The surface this binder covers is a strongly basic stretch of helix with a small greasy patch running through it, bordered by a second helix that offers a glutamate and a glutamine. It belongs to the nitrogen regulatory protein from Clostridia, and the sequence here may be one domain of it. The binder is a nanobody, which reaches its target mainly through three variable loops, CDR1, CDR2 and CDR3, held on a conserved framework.

None of this has been tested at the bench: the structures are modelled, and each effect is judged from how a structure prediction model rates the interface. Residues are numbered sequentially along each chain as shown.

Target sequence: MKKLEIITRPEKLDIVKRILAKNEYSGMTVTAAMGCGHQKGVLKEFEQLNLDINLLPKIQIMTVVMDEDAEDIIQELQQQLSTGAVGDGKIFVSDVMDVIRIRTGERGEKTL

Starting binder sequence: EVQLVESGGGLVQPGGSLRLSCAASGFTLSAVNSAWFRQAPGKEREFVAESFRNGREIYGASVVGRFTMSRDDSKNTVYLQMNSLRAEDTAVYYCAATSAGSKSIDFDYWGQGTLVTVSS

Backbone model:
Amino acid sequence: MKKLEIITRPEKLDIVKRILAKNEYSGMTVTAAMGCGHQKGVLKEFEQLNLDINLLPKIQIMTVVMDEDAEDIIQELQQQLSTGAVGDGKIFVSDVMDVIRIRTGERGEKTL
Amino acid sequence: EVQLVESGGGLVQPGGSLRLSCAASGFTLSAVNSAWFRQAPGKEREFVAESFRNGREIYGASVVGRFTMSRDDSKNTVYLQMNSLRAEDTAVYYCAATSAGSKSIDFDYWGQGTLVTVSS
């Protein structure tokens, strides 16, 4: 099993939802985030602290997929989320040894 | 010849309801994924809803809880029930469908659109 952590622009959420749903995955966790990258500028709250931090709105989407599906999903995510501009985000991919459904104690791929 | 034809657009007051229809010809809607998109003047096309051939439905964040898709396989038609309409829902609404066996989220077929205007 692979965990996908997708950091992208907030307006791309529907694209991610559609890609996962098409591949028959329904489970995802969405977190609102602020990202720092190559962009220049200072957020108003950091100006008062004299900090040079350049943060922009992002979302982080976490989901777990089967190993056999992972590469196809990653490729479509990269193609559909990319604008070619700085701030497009990243996909972090990691191995997942096990998944446990809290409600039932079920383990592994059947929890997906 | 593959065609998607939207209908049911019109003028409606805020808080009202409207049901859009998308009739398909030249292919079977139950064998593909179908979707609704919308485009307001001067804005990019926005995802509204998608119905997958396995019966799953997903909705755009701006419409979830207010809009519902349904399908009538005997009429080869998909519907969009729009409730609690707001001024920001004013747009041209497009029906779209994949080809059978498509692997992409991109849509192969698009209708010409139907205008929905929400104003008092």

On the target, Lys17, Arg18, Ala21 and Lys22 line the first helix, and Glu76 and Gln80 sit on the second. In the starting model, binder Glu50 forms a salt bridge with target Arg18. Binder Phe47, Phe52, Arg56 and Ile58 pack along the first helix, while CDR3, chiefly Ile105, reaches both helices. Each step below is compared with the reference, meaning the best design so far.

### Step 1: positions 52 and 103

The replacements are Phe52 to Val in CDR2 and Lys103 to Thr in CDR3. In the reference, Phe52 packs on target Ala21 and Lys22, and the backbone of Lys103 hydrogen-bonds to target Lys22.

Together they are expected to hurt affinity severely, so the reference stands. The model finds no dependable placement for the new pair. Valine is smaller than phenylalanine and may cover less of the helix, but the two effects cannot be separated.

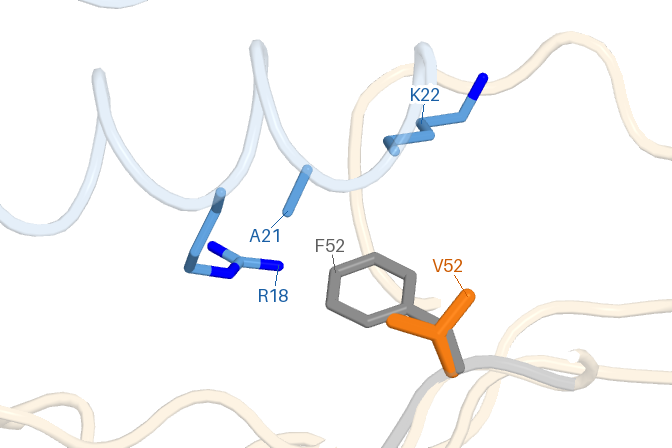
Phe52 to Val, laid onto the earlier design's pose, with target Arg18, Ala21 and Lys22; the old side chain is gray, the new one orange and the target blue. Dashes in these pictures mark polar contacts in a single prediction; some don't hold up in repeat predictions, and the text doesn't count them.

### Step 2: position 56

Arg56 to Ile is a single replacement in CDR2. Arg56 lies against target Ala21.

Predicted affinity is essentially unchanged, and Arg56 stays in the reference. Ile56 still packs on Ala21 and adds target Glu24. Nearby, Phe52 gains Arg18, and Asn54 gains a hydrogen bond to the backbone of Ala21 and contact with Glu24, while Ile58 loses Ala21. These gains and losses may roughly offset each other.

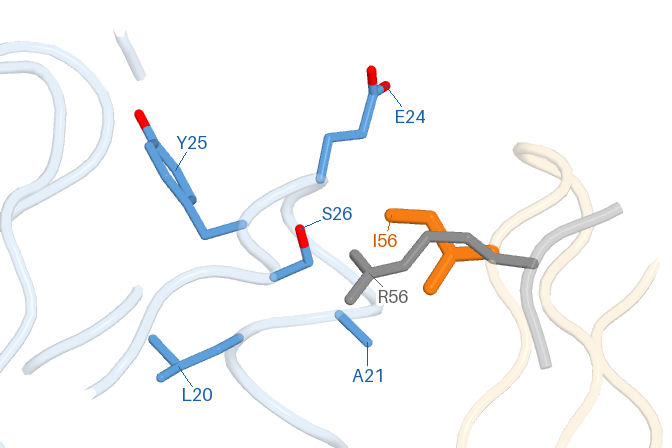
Arg56 to Ile, with target Leu20, Ala21, Glu24, Tyr25 and Ser26.

### Step 3: positions 56, 103 and 104

Three replacements come together: Arg56 to Phe, Lys103 to Tyr and Ser104 to Glu. Arg56 packs on target Ala21, the Lys103 backbone hydrogen-bonds to Lys22, and Ser104 hydrogen-bonds to target Glu76.

The trio is predicted to destabilize the complex by a wide margin, and the reference is kept. No reliable arrangement emerges for any of the three. Glu104 would bring a negative charge towards the negative Glu76, a likely source of repulsion, though its share of the loss is unknown.

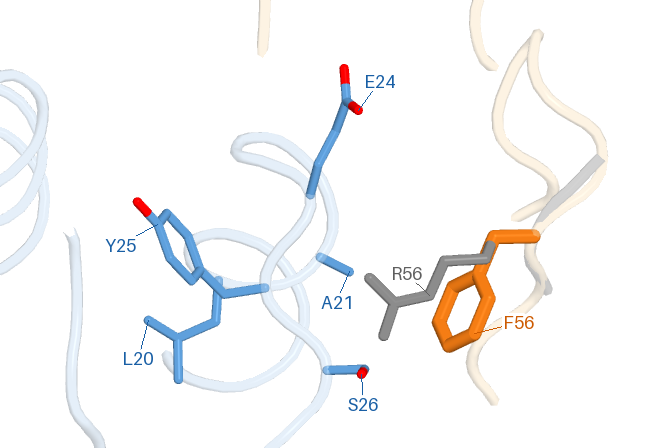
Arg56 to Phe, laid onto the earlier design's pose, with target Leu20, Ala21, Glu24, Tyr25 and Ser26.

### Step 4: positions 58, 59 and 106

Here Ile58 becomes Glu, Tyr59 becomes Gln and Asp106 becomes Lys. Ile58 packs on target Lys17, Arg18 and Ala21; the Tyr59 backbone hydrogen-bonds to Lys17; Asp106, in CDR3, hydrogen-bonds to target Gln80.

Binding is predicted to be far weaker, and all three original residues remain. The model gives no trustworthy contacts for the replacements. Trading greasy Ile58 for a charged residue may sacrifice packing, but the other two changes could be just as responsible.

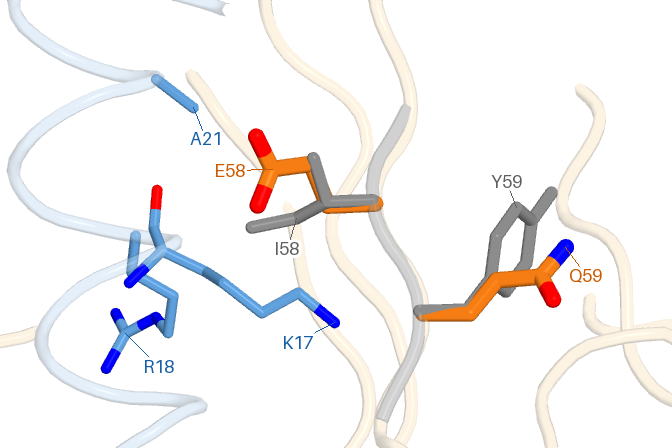
Ile58 to Glu and Tyr59 to Gln, laid onto the earlier design's pose, with target Lys17, Arg18 and Ala21.

### Step 5: position 50

Glu50 to Trp is made alone. Glu50, in CDR2, holds the salt bridge with target Arg18.

This replacement is expected to reduce affinity drastically, so Glu50 stays. The predicted interface loses its definition. Tryptophan is large and aromatic but carries no negative charge to pair with Arg18, which probably matters here.

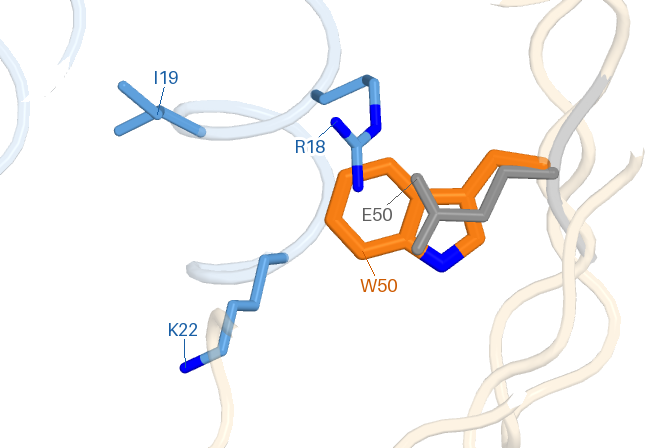
Glu50 to Trp, laid onto the earlier design's pose, with target Arg18, Ile19 and Lys22.

### Step 6: positions 56, 103 and 105

The replacements are Arg56 to Met, Lys103 to His and Ile105 to Met. Arg56 touches target Ala21, and the Lys103 backbone bonds to Lys22. Ile105 packs on target Arg18, Ile19, Glu76 and Gln80, with backbone hydrogen bonds to Arg18 and Glu76.

Predicted affinity is much lower, and the reference does not change. The new side chains have no confidently modelled contacts. Methionine is also greasy, so loss of hydrophobic character at 105 is not an obvious explanation, and the contacts do not settle which change is to blame.

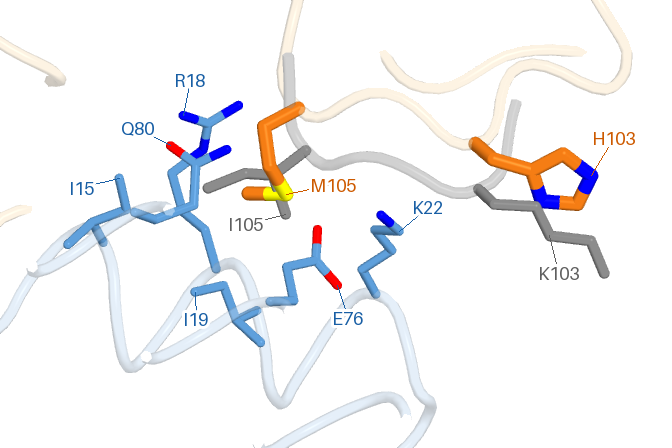
Ile105 to Met and Lys103 to His, with target Ile15, Arg18, Ile19, Lys22, Glu76 and Gln80.

### Step 7: position 33

Asn33 to Asp is a single replacement in CDR1. Asn33 comes near target Lys22 but makes little contact with it.

The replacement is predicted to stabilize the complex, and Asp33 is carried forward in the new reference. Asp33 forms a salt bridge with Lys22. The backbone hydrogen bond to Lys22 also passes from Lys103 to Ser102. Placing a negative charge beside a lysine is the likely benefit.

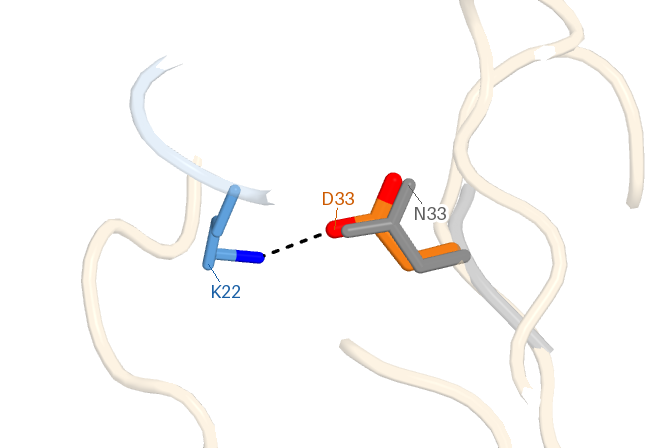
Asn33 to Asp, with target Lys22.

### Step 8: position 50

Glu50 to Lys returns to the CDR2 residue that is salt-bridged to target Arg18.

It is predicted to bind very much more weakly, and Glu50 is retained. The model cannot place the altered interface with confidence. Lysine reverses the charge, so it would probably repel Arg18 where glutamate attracts it.

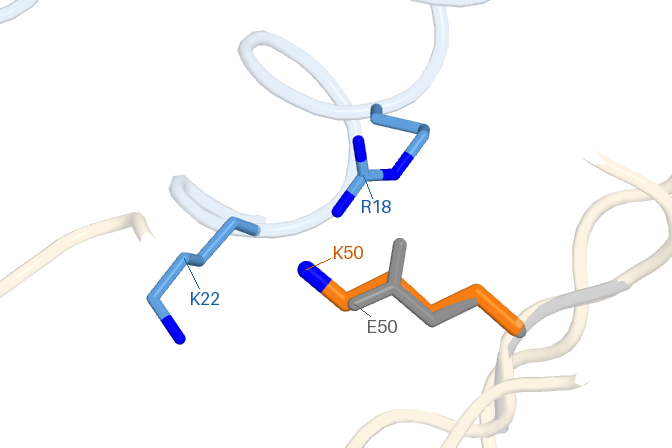
Glu50 to Lys, laid onto the earlier design's pose, with target Arg18 and Lys22.

### Step 9: position 50

Glu50 to Ala tests the same position, and the same salt bridge to target Arg18, with a small, uncharged side chain.

A large loss of affinity is expected, and the reference again keeps Glu50. No firm set of contacts survives in the model. Alanine brings no repulsion, so the missing negative charge alone may be enough to do the damage.

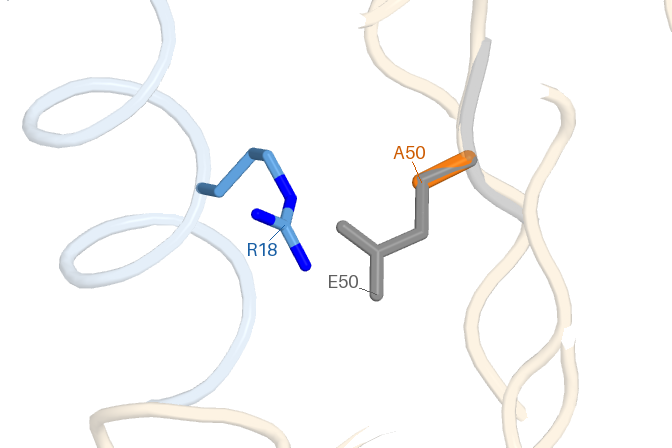
Glu50 to Ala, laid onto the earlier design's pose, with target Arg18.

### Step 10: position 104

Ser104 to Thr is a modest replacement in CDR3. Ser104 hydrogen-bonds to target Glu76, and its backbone now also bonds to Lys22.

The complex is predicted to bind more tightly, and Thr104 joins the reference. The backbone bond to Lys22 persists, while packing against Glu76 replaces the hydrogen bond. Threonine's extra methyl group may favor that packing.

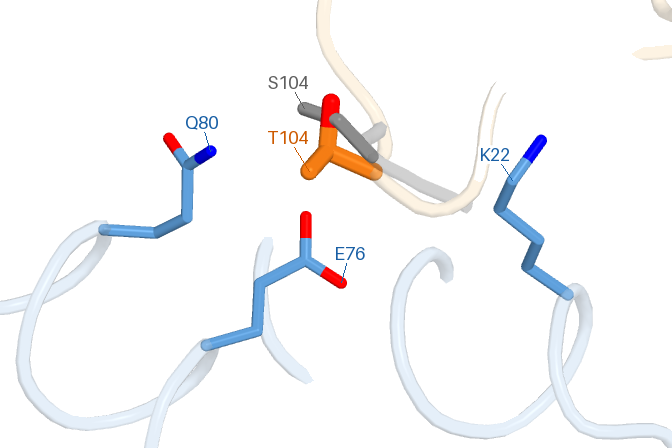
Ser104 to Thr, with target Lys22, Glu76 and Gln80.

### Step 11: position 103

Lys103 to Leu is made alone. In the current reference, Lys103 makes only light contact with target Lys22 and Glu76.

Even so, the replacement is expected to hurt, and by a large amount; Lys103 stays. The model no longer supports a definite interface. Such slight contacts do not explain so large an effect.

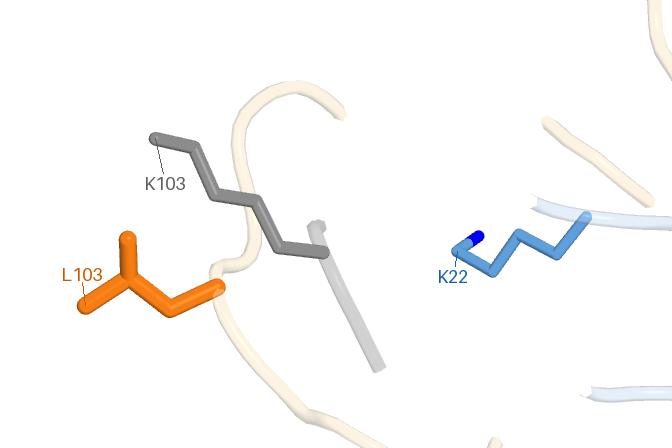
Lys103 to Leu, laid onto the earlier design's pose, with target Lys22.

### Step 12: position 58

Ile58 to Gly removes the side chain that packs on target Lys17, Arg18 and Ala21.

Predicted affinity falls steeply, and Ile58 is kept. Gly58 makes no lasting contact. Arg56 gains a hydrogen bond to the backbone of Ala21, but Phe47 loses Asp14, the Tyr59 backbone loses Lys17 and Phe107 loses Arg18. Losing the greasy side chain probably undermines the packing around it.

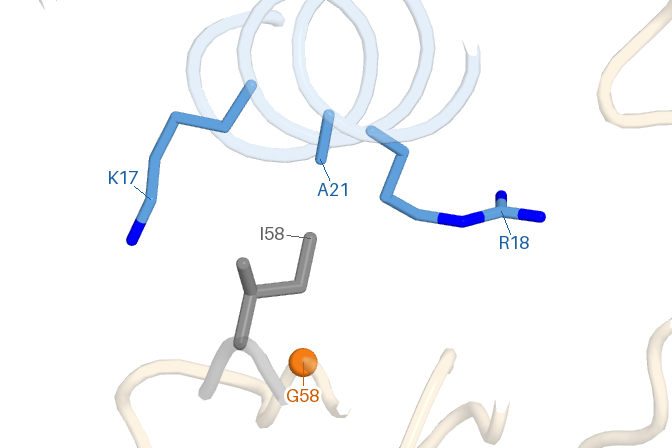
Ile58 to Gly, with target Lys17, Arg18 and Ala21.

### Step 13: positions 56 and 107

Arg56 to Ile is paired with Phe107 to Leu in CDR3. In this reference, Arg56 packs on target Glu24 and Phe107 on Arg18.

The pair is expected to enhance affinity, and both replacements enter the reference. Ile56 keeps its contact with Glu24, whereas Leu107 only grazes Arg18. Phe52 gains Arg18, and the Asn54 side chain gains hydrogen bonds to the backbones of Ala21 and Lys22. Ile56 alone made no difference in an earlier background, but that does not prove Leu107 is responsible here.

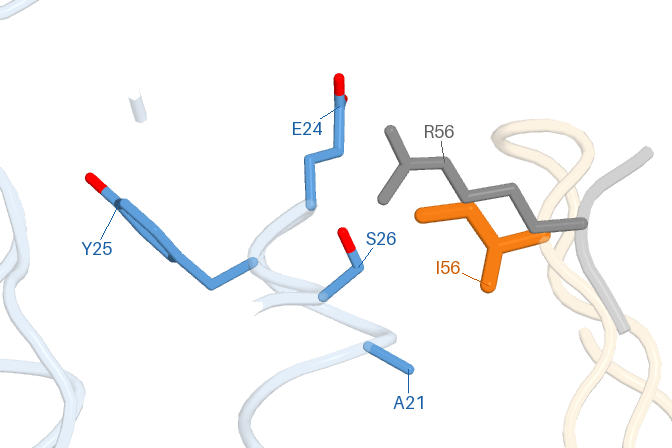
Arg56 to Ile, with target Ala21, Glu24, Tyr25 and Ser26.

### Step 14: positions 57, 98 and 99

Glu57 becomes Thr in CDR2, while Thr98 becomes Ser and Ser99 becomes Ala in CDR3. Only Thr98 comes near the target, lightly touching Lys22.

As a group they are predicted to stabilize the complex, and all three are carried forward. None of the new residues has a steady target contact, and the Thr104 backbone even loses its hydrogen bond to Lys22. The contacts therefore do not explain the gain.

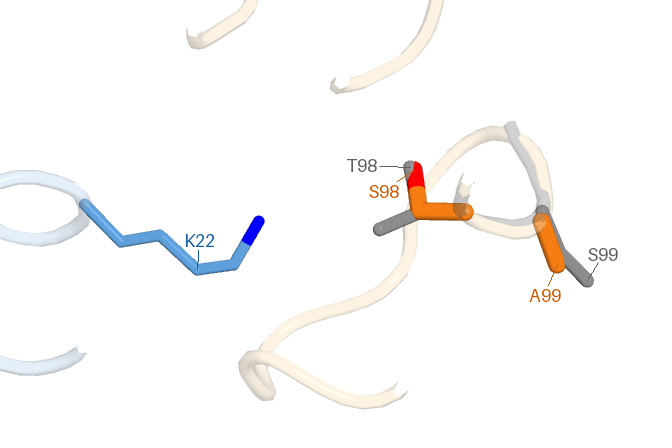
Thr98 to Ser and Ser99 to Ala, with target Lys22.

### Step 15: position 106

Asp106 to Asn changes the CDR3 residue that hydrogen-bonds to target Gln80.

Predicted affinity stays about level, so the reference retains Asp106. Asn106 keeps the hydrogen bond to Gln80. Both side chains are polar and similar in size, and the negative charge seems to matter little against a neutral partner.

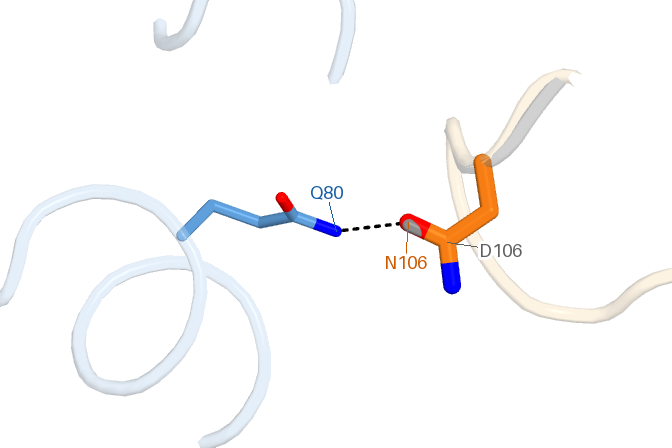
Asp106 to Asn, with target Gln80.

### Step 16: positions 52 and 105

Phe52 to Leu comes with Ile105 to Phe. Phe52 packs on target Arg18, Ala21 and Lys22. Ile105 packs on Ile15, Arg18, Ile19, Lys22, Glu76 and Gln80, and its backbone bonds to Arg18 and Glu76.

The two together are predicted to weaken binding greatly, and neither is kept. The interface cannot be modelled with any certainty. Both newcomers are greasy, so size or shape may matter as well as hydrophobicity, but the pair does not show which position fails.

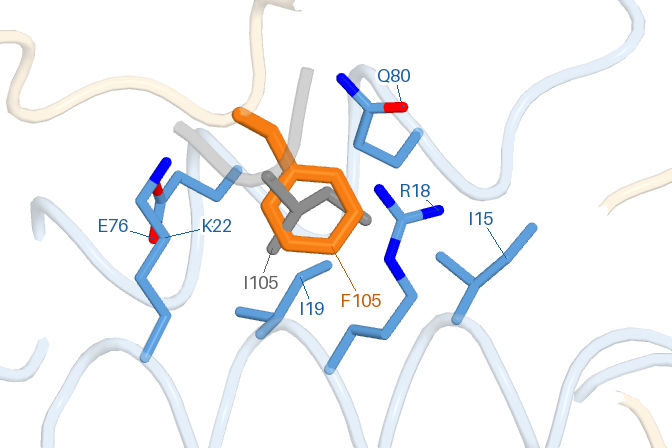
Ile105 to Phe, with target Ile15, Arg18, Ile19, Lys22, Glu76 and Gln80.

### Step 17: positions 59, 104 and 106

The replacements are Tyr59 to Phe, Thr104 to Pro and Asp106 to His. The Tyr59 backbone bonds to target Lys17, Thr104 packs on Glu76, and Asp106 hydrogen-bonds to Gln80.

The combination is expected to reduce affinity heavily, leaving the reference unchanged. Phe59 keeps the backbone bond to Lys17, but Pro104 only skims Lys22 and Glu76, His106 has no stable contact, and Ile105 loses Glu76. Weaker contact with the second helix probably contributes, without singling out one replacement.

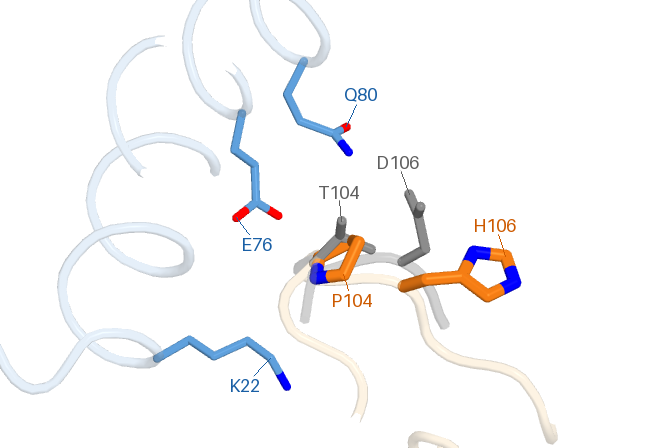
Thr104 to Pro and Asp106 to His, with target Lys22, Glu76 and Gln80.

### The final design

The best design is the reference from step 14. It carries Asp33, Ile56, Thr57, Ser98, Ala99, Thr104 and Leu107, and its predicted affinity is far higher than that of the start.

Final binder sequence: EVQLVESGGGLVQPGGSLRLSCAASGFTLSAVDSAWFRQAPGKEREFVAESFRNGITIYGASVVGRFTMSRDDSKNTVYLQMNSLRAEDTAVYYCAASAAGSKTIDLDYWGQGTLVTVSS

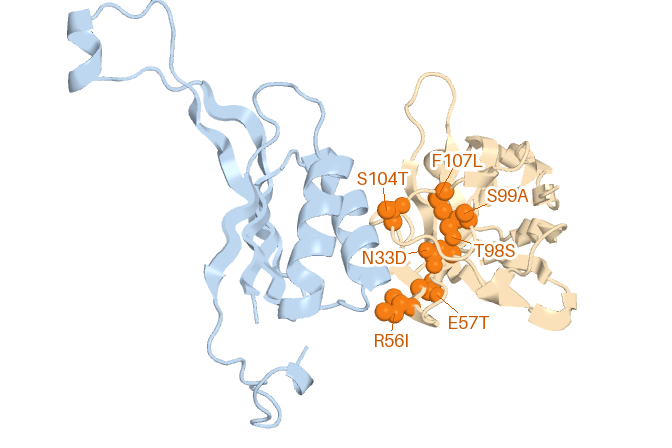
The whole final complex, with the target pale blue, the binder pale orange and the side chains that differ from the start shown as orange spheres.

### What this target wants from a binder

The predictions favor negative charge against the basic helix. Glu50, facing target Arg18, has the clearest support: tryptophan, lysine and alanine are each predicted to be far worse on their own. Asp33, paired with Lys22, is the clearest single gain from added charge.

Between those charges, the predictions favor greasy side chains. Ile58 should stay hydrophobic, since glycine alone is strongly disfavored. Phe52 and Ile105 also look worth keeping, though their replacements were only tried in groups. Position 56 accepts isoleucine.

Towards the second helix, threonine suits position 104 beside Glu76; glutamate and proline there appeared only in losing groups. Position 106 wants a polar side chain that can hydrogen-bond to Gln80, and aspartate and asparagine serve about equally. Lys103 is best left alone, even though its contacts do not say why.

Above all, avoid removing or reversing the charge at 50, or stripping the side chain from 58. The gains from the grouped changes at 56 and 107, and at 57, 98 and 99, are best treated as belonging to the groups until each residue is tested separately.